Substitutions in a minibinder against Brevundimonas peptide deformylase

The target is peptide deformylase from Brevundimonas, an enzyme that removes the formyl group from newly made proteins. The site comprises a pocket lined by strand and helix residues, together with neighboring loops and a helix end.

Target sequence: MTIRRILTIDNAADLAILKQVSRPVEVVDDSVRALMDDMLETMYDAPGIGLAAVQIGDLRRVVVMDLGDGPVPEDAPAVPEGQDPPRVPNPRYFVNPEVLWASDETFCYEEGCLSIPEYFDQVERPARIRVAYLNREGERVEEEIEGLYAVCYQHELDHLNGVLFIDHLSRLRKDRAMAKVKKTMRAREAA

Starting design, a 63-residue minibinder: SIIFLRIYAKLLIARVSPSKRKKYRRMYEKAKDSEEALYELIDMLAKELGFKKLSDVDIKYPM

Co-folded model of the target and the binder:
Amino acid sequence: MTIRRILTIDNAADLAILKQVSRPVEVVDDSVRALMDDMLETMYDAPGIGLAAVQIGDLRRVVVMDLGDGPVPEDAPAVPEGQDPPRVPNPRYFVNPEVLWASDETFCYEEGCLSIPEYFDQVERPARIRVAYLNREGERVEEEIEGLYAVCYQHELDHLNGVLFIDHLSRLRKDRAMAKVKKTMRAREAA
Amino acid sequence: SIIFLRIYAKLLIARVSPSKRKKYRRMYEKAKDSEEALYELIDMLAKELGFKKLSDVDIKYPM
Repeated sequence: MTIRRILTIDNAADLAILKQVSRPVEVVDDSVRALMDDMLETMYDAPGIGLAAVQIGDLRRVVVMDLGDGPVPEDAPAVPEGQDPPRVPNPRYFVNPEVLWASDETFCYEEGCLSIPEYFDQVERPARIRVAYLNREGERVEEEIEGLYAVCYQHELDHLNGVLFIDHLSRLRKDRAMAKVKKTMRAREAA
Repeated sequence: SIIFLRIYAKLLIARVSPSKRKKYRRMYEKAKDSEEALYELIDMLAKELGFKKLSDVDIKYPM
């Protein structure tokens, strides 16, 4: 497993790649699974809860996600007052993800992106969706999802279509996002 | 799992003032392999950000 460089929008070459439409995977083989392993470790290290392959420069339609929504073990120690229970890993893998149906009802969530560092803004998306994808074993899965899971799925699917979450914002907010990212990346370079 | 404690700590460090981030990154490197040490660091970071308890912190996760 290898930590990969995450492409960021302040870099013109990176942005050009991020705007491309990713290609379908024909078979989920060991090459695709190795990519997904690198993506998951890259996502954890960043840190984030979702990553699309294009964000590390790979133009295959592959997404990884972990919302920390795994089951809490029955024997977990009591959580000290004022602390939340520890989140349990629940890695998810999506190959050739699609949306089959989306509700008219929407959900507004403050989104951020590993390719747009330290910028968060409100995005409105369908609240419930029916999805289909191939899992890590290449099996087709179809399910209905909602909440943060649905937000994250749609965010990552947009990446595979060359769409950034800031493309949903007003021109003014999109310009603010770019200015913020350039400032952030200059500060990281100086450190 | 320790993975999400590491994520929490890193996200909180990014929210402290830039002048303090180097100190907390060093503390993170010492703490990153211990759940107890990560909980202590997270508690210190929540207080640095002005929260009485971690459950009051609105954690924003990049996706």

All structures and binding effects here are computed rather than measured, and may be mistaken. Each round modifies the incumbent, the best design so far, and is compared with it. Substituted residues belong to the binder, and the residues they contact belong to the target.

Round 1 tests Leu54Lys + Met63Gln. Leu54 shares a backbone hydrogen bond with Gly82. The C-terminal Met63 fills the pocket formed by Ile49, Tyr109, Glu111, Val151, Cys152 and His155, and its backbone hydrogen-bonds to Gly112 and His155. The pair is predicted to destabilize the complex greatly, leaving no reliable binding pose. A polar amide may suit this largely nonpolar pocket poorly, but Lys54 could also be responsible.

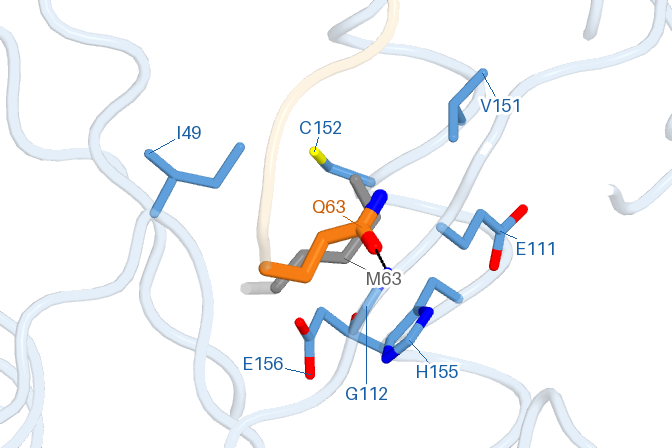
Met63Gln among target residues including Ile49, Val151 and His155, with the old side chain gray, the new one orange and the target's residues blue. In every panel, a dashed line is a polar contact in that particular model; the text goes by what most predictions agree on, which may be fewer bonds.

In round 2, Glu36Lys reverses a charge in the third helix, where the glutamate has no lasting target contact. Predicted stability is essentially unchanged, and the starting design remains the incumbent. The lysine also stays clear of the target, which probably explains the tolerance.

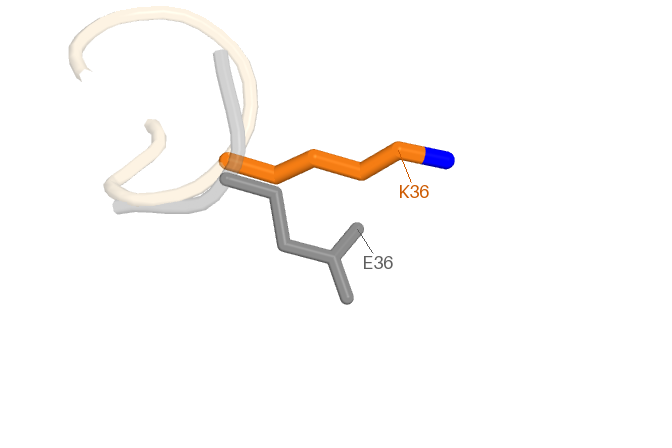
Glu36Lys, with no target residue close enough to be drawn.

Round 3 combines Lys53Glu + Met63Val, replacing a loop lysine that rests against Gly82 and the methionine in the pocket. The variant is predicted to destabilize the complex and is dropped. Glu53 only grazes Gly82, while Val63 keeps the Gly112 bond but loses Tyr109, Val151 and the hydrogen bond to His155. Valine may be too short for the pocket, although the two effects are not separated.

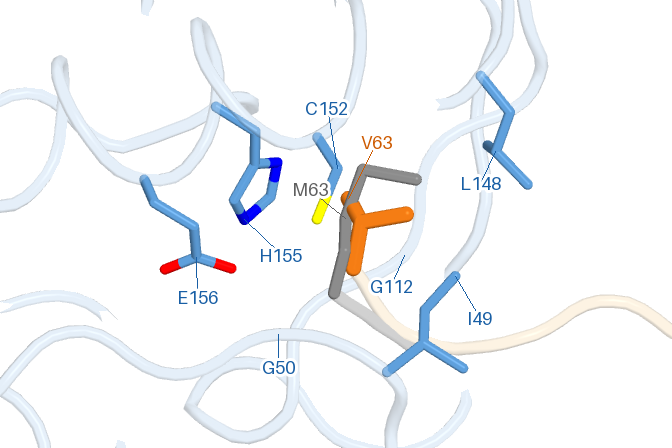
Met63Val with target residues including Ile49, Cys152 and His155.

Round 4 makes Leu54Pro alone, at the loop residue whose backbone bonds to Gly82. This substitution is predicted to stabilize the complex and yields a new incumbent. Proline cannot donate a backbone hydrogen bond, and the Gly82 bond at this position disappears, but the ring packs against Gln83. The binder's Tyr39 also gains contact with Pro80 and a hydrogen bond to Gln83. Proline plausibly stiffens the binder loop in a shape that fits this stretch of the target.

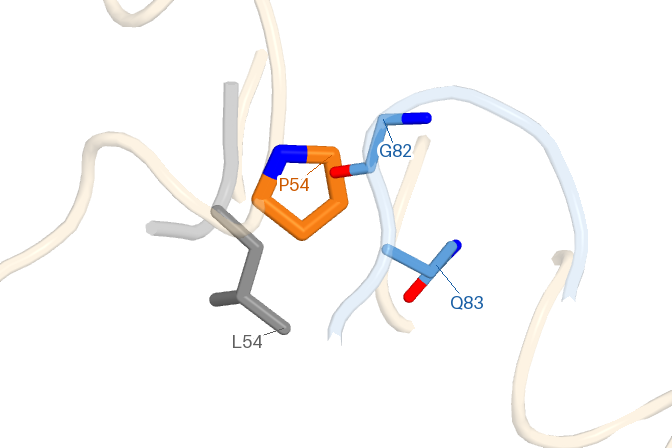
Leu54Pro beside target Gly82 and Gln83.

Round 5 introduces Ile7Met + Ala37Gly. Ile7, in the first helix, lies against Pro47, whereas Ala37, in the third, has no persistent partner. Together they are predicted to stabilize the complex, and both are carried forward. Met7 spans Tyr44, Pro47 and Gly48, and the binder's Ser1 gains a backbone hydrogen bond with Arg87. The longer, flexible side chain offers a likely explanation, since Gly37 makes no steady contact, but neither substitution is tested alone.

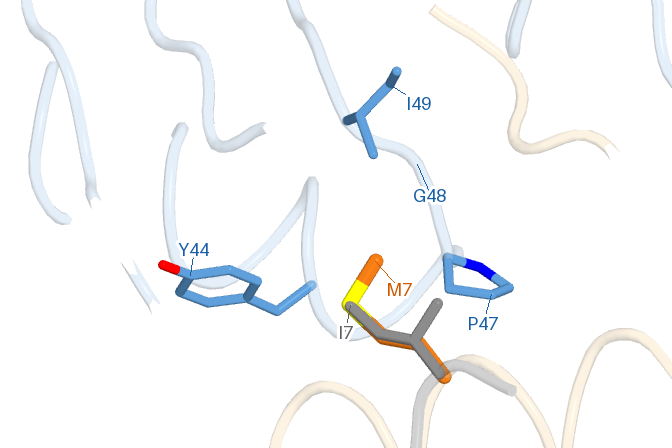
Ile7Met with target Tyr44, Pro47, Gly48 and Ile49.

Round 6 applies Leu12Ala + Ala14Leu to the first helix, where Leu12 has no regular target contact and Ala14 just brushes Glu118. The prediction is strong destabilization, so the incumbent stays. Leu14 reaches Pro47, but the binder's Ser1 loses Arg87 and Pro89, and its Ile3 loses Pro89. The altered side chains may shift how the helix sits.

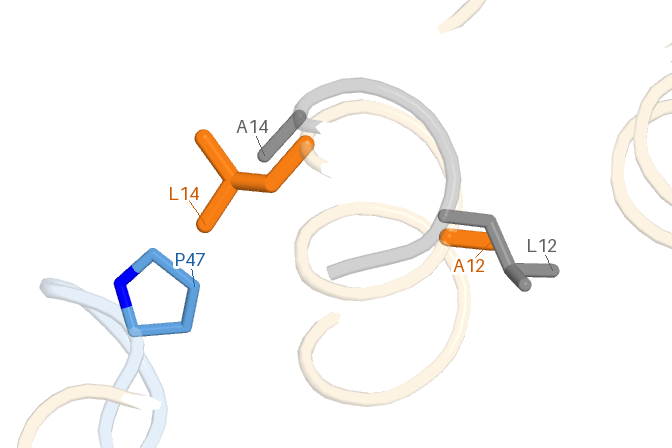
Leu12Ala + Ala14Leu near target Pro47, with the old binder laid onto the new pose.

Round 7 examines Phe4Asn + Ser55Lys. Phe4 packs against Asp66, Leu67, Gly68, Arg87 and Pro89, and Ser55 hydrogen-bonds to the Gly82 backbone through both its own backbone and its hydroxyl. The combination is predicted to destabilize the complex severely, with no dependable pose. Asparagine lacks the broad nonpolar face of the ring, and lysine lacks the short hydroxyl, so either loss could be the cause.

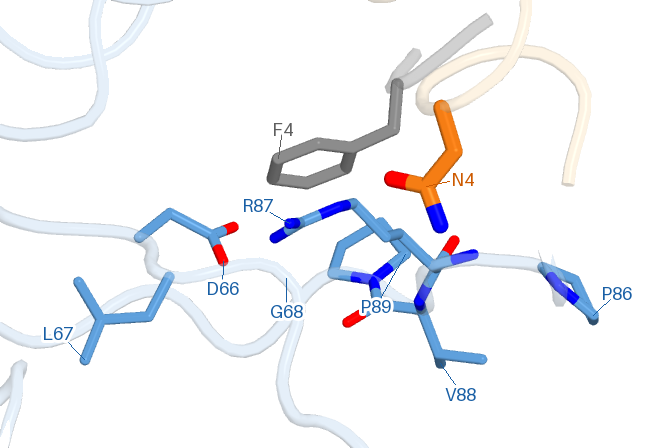
Phe4Asn near target Asp66, Leu67, Arg87 and Pro89, with the variant laid onto the earlier design's pose.

In round 8, Ser55Asn + Met63Ile alters the serine bonded to Gly82 and the pocket methionine. A large destabilization is predicted, and the binder cannot be placed with confidence. Asparagine may not reproduce the serine's hydrogen-bond geometry, or branched isoleucine may fit the pocket differently; this round alone cannot distinguish them.

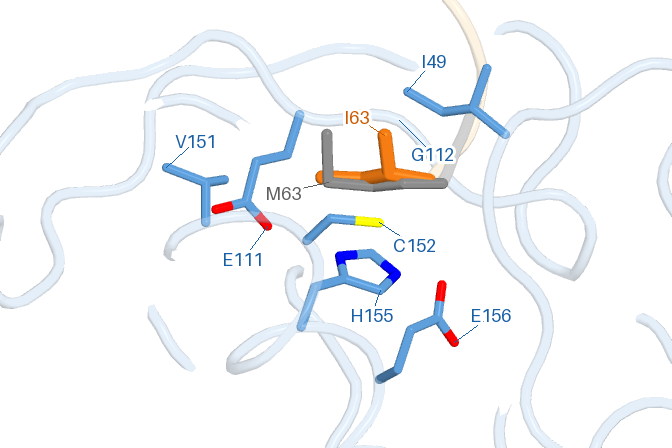
Met63Ile with target residues including Ile49, Gly112 and His155.

Round 9 tests Ala14Leu by itself, at the alanine bordering Glu118. It is predicted to destabilize the complex sharply and is discarded. Leu14 makes only marginal contact with Glu118. The binder's Arg21 gains a salt bridge to that glutamate, while its Ser1 loses the Arg87 bond. This substitution could therefore account for round 6 without Leu12Ala, though the contacts explain its cost poorly.

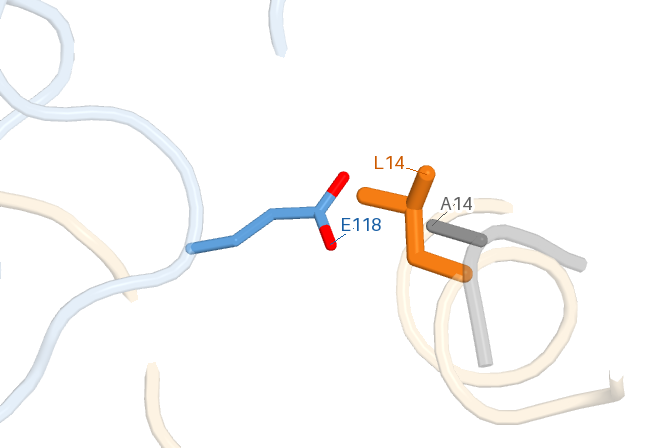
Ala14Leu beside target Glu118.

Round 10 puts an aromatic ring at the same position near Glu118 with Ala14Trp. This is predicted to destabilize the complex markedly. Trp14 packs against Glu118 and the binder's Ser55 gains hydrogen bonds to Asp84, but its Tyr39 loses Pro80 and the Gln83 bond, and its Ile3 loses Pro89. Both larger residues at position 14 thus disturb distant contacts, suggesting that bulk here displaces the binder.

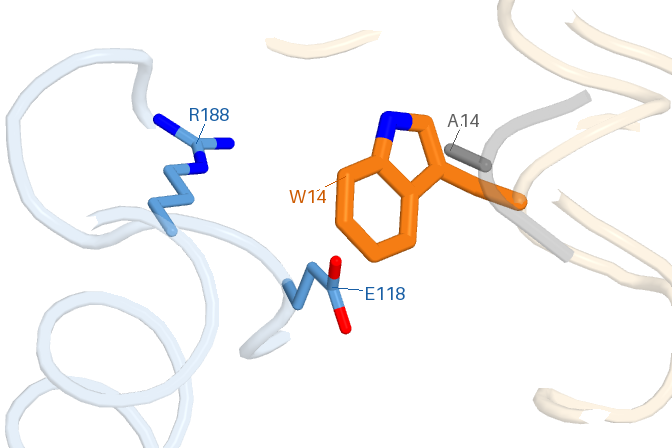
Ala14Trp with target Glu118 and Arg188.

Round 11 pairs Lys10Val + Ser55His. Lys10 forms a salt bridge and a hydrogen bond with Asp45 and lies against Pro47, while Ser55 holds Gly82. The variant is predicted to be strongly destabilizing and has no credible pose. Valine cannot form the salt bridge, and histidine may crowd the target loop. All three variants that replace Ser55 lack a reliable pose, although each carries a second substitution.

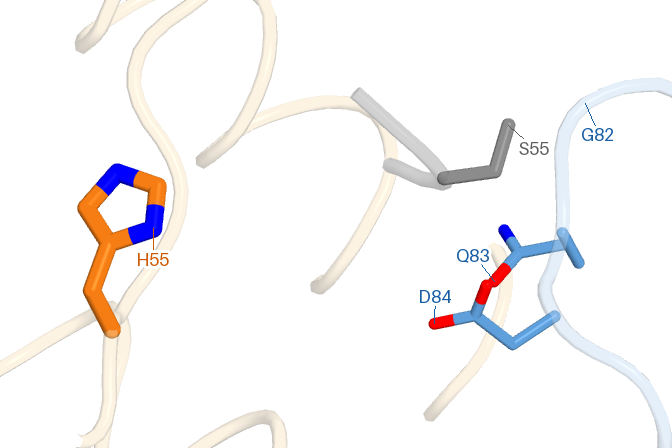
Ser55His near target Gly82, Gln83 and Asp84, with the variant laid onto the earlier design's pose.

Round 12 evaluates Ile42His + Lys60His. Ile42, in the third helix, skims Gln83, and Lys60, in the tail, packs against Glu110 and Phe120. The pair is predicted to leave stability about the same and is not adopted. His42 and the binder's Asp43 hydrogen-bond to Gln83, and His60 adds contact with Tyr109 and a bond to the Glu110 backbone, while the binder's Ile3 loses Pro89. The new polar bonds may merely replace bonds to water.

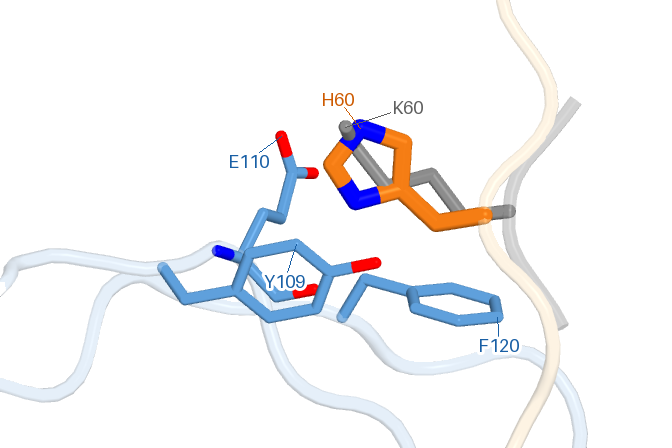
Lys60His with target Tyr109, Glu110 and Phe120.

In round 13, Ile3Lys + Asp43Glu changes an isoleucine lying on Tyr44 and Pro89 and an aspartate at the fringe of Gln83. Substantial destabilization of the complex is predicted. Lys3 retains Tyr44 and forms a salt bridge with Glu41 but leaves Pro89, and Glu43 remains peripheral. The binder's Ser1 loses its Arg87 bond, and its Tyr39 loses Pro80 and the Gln83 bond. An exposed salt bridge apparently does not offset these rearrangements, whichever substitution causes them.

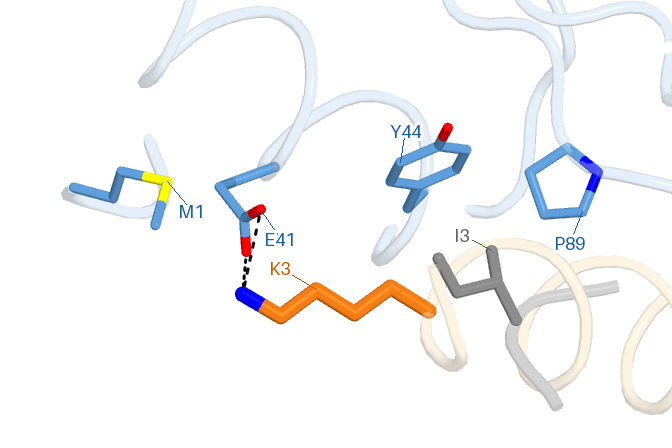
Ile3Lys with target Met1, Glu41, Tyr44 and Pro89.

Round 14 tests Ser1Glu + Pro54Asn. Ser1 bonds to the Arg87 backbone and touches Pro89, and Pro54 rests on Gln83. The pair is predicted to destabilize the complex heavily, and no trustworthy pose emerges. Losing the proline's rigidity would be consistent with round 4, but Glu1 may contribute.

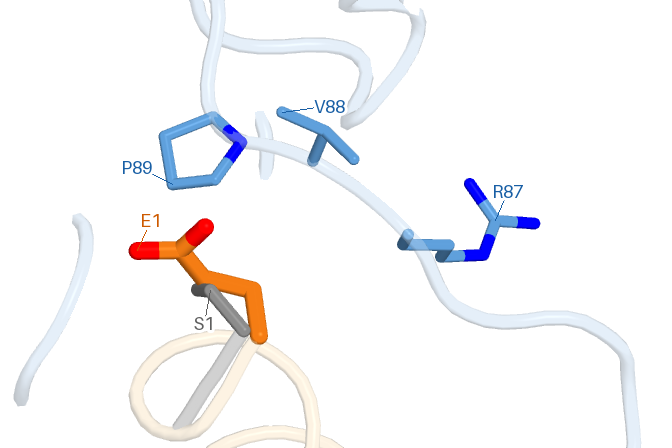
Ser1Glu near target Arg87, Val88 and Pro89, with the variant laid onto the earlier design's pose.

Round 15 introduces Tyr8Glu + Lys52Asp. Tyr8, in the first helix, has only glancing contact with Asp84, and the loop residue Lys52 has no stable partner. These substitutions are predicted to stabilize the complex, and the variant becomes the incumbent. Glu8 sits near the like-charged Asp84, Asp52 makes no steady contact, and the binder's Ile3 loses Pro89. The contacts do not explain the gain.

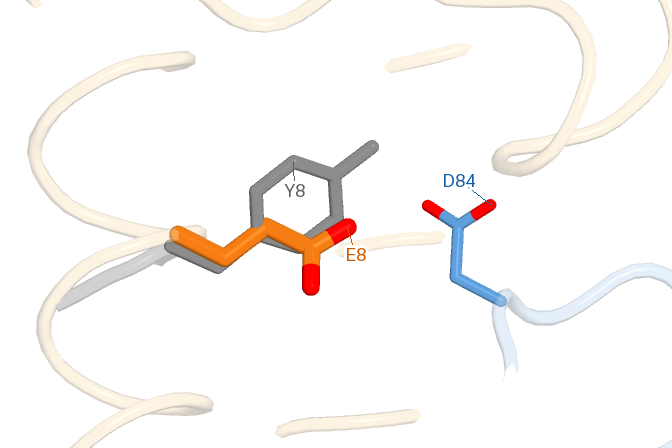
Tyr8Glu beside target Asp84.

Round 16 makes Met63Ile alone, replacing the methionine that fills the pocket and bonds to Gly112 and His155. Predicted stability hardly changes, and methionine is retained. Ile63 loses Val151 and the His155 hydrogen bond but keeps the other contacts, including Tyr109, which valine misses. This tolerance points to Ser55Asn as the likely problem in round 8, although the incumbent has since changed.

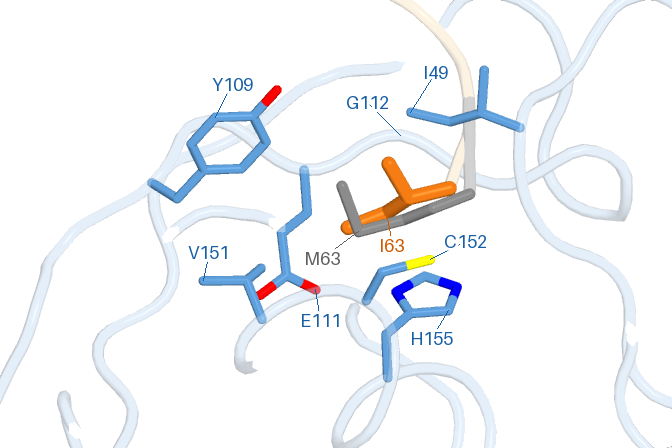
Met63Ile with target residues including Ile49, Tyr109, Val151 and His155.

The best design overall is the round 15 variant, carrying Ile7Met + Tyr8Glu + Ala37Gly + Lys52Asp + Leu54Pro. It is predicted to form a far more stable complex than the starting design, with a confidently modelled interface.

Final design: SIIFLRMEAKLLIARVSPSKRKKYRRMYEKAKDSEEGLYELIDMLAKELGFDKPSDVDIKYPM

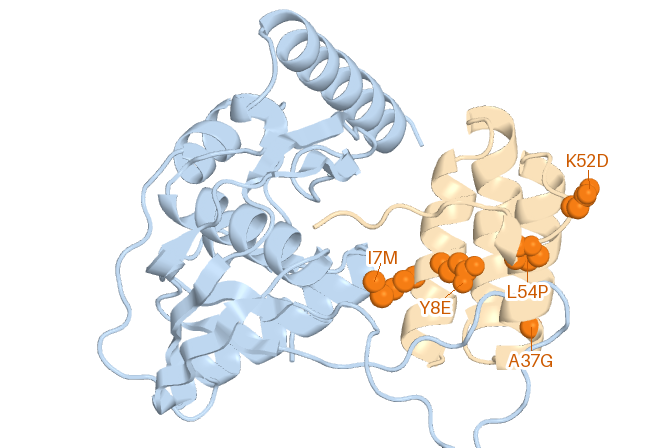
The whole final complex, with the target pale blue, the binder pale orange and the side chains that differ from the start as orange spheres.

The predictions favor a binder that engages three parts of this target. At the pocket, they favor a sizeable nonpolar residue at binder position 63, methionine or isoleucine, with backbone bonds from positions 62 and 63 to target Ile49 and Gly112. Along the first helix, the favored design places Phe4 against the target's 66–68 loop, Arg87 and Pro89, nonpolar Ile3, Met7 and Leu11 across target Tyr44 and Pro47, and Lys10 opposite target Asp45. At the target's 79–83 loop, it uses a rigid Pro54 and a small, hydrogen-bonding Ser55, supported by the binder's Tyr39.

The clearest thing to avoid is bulk at binder position 14. Paired substitutions also argue, less directly, against replacing Ser55, Phe4 or Lys10, against lysine at position 3, and against a short or polar residue at position 63. Added salt bridges and hydrogen bonds at the rim bring no predicted benefit in the variants that lose established contacts elsewhere.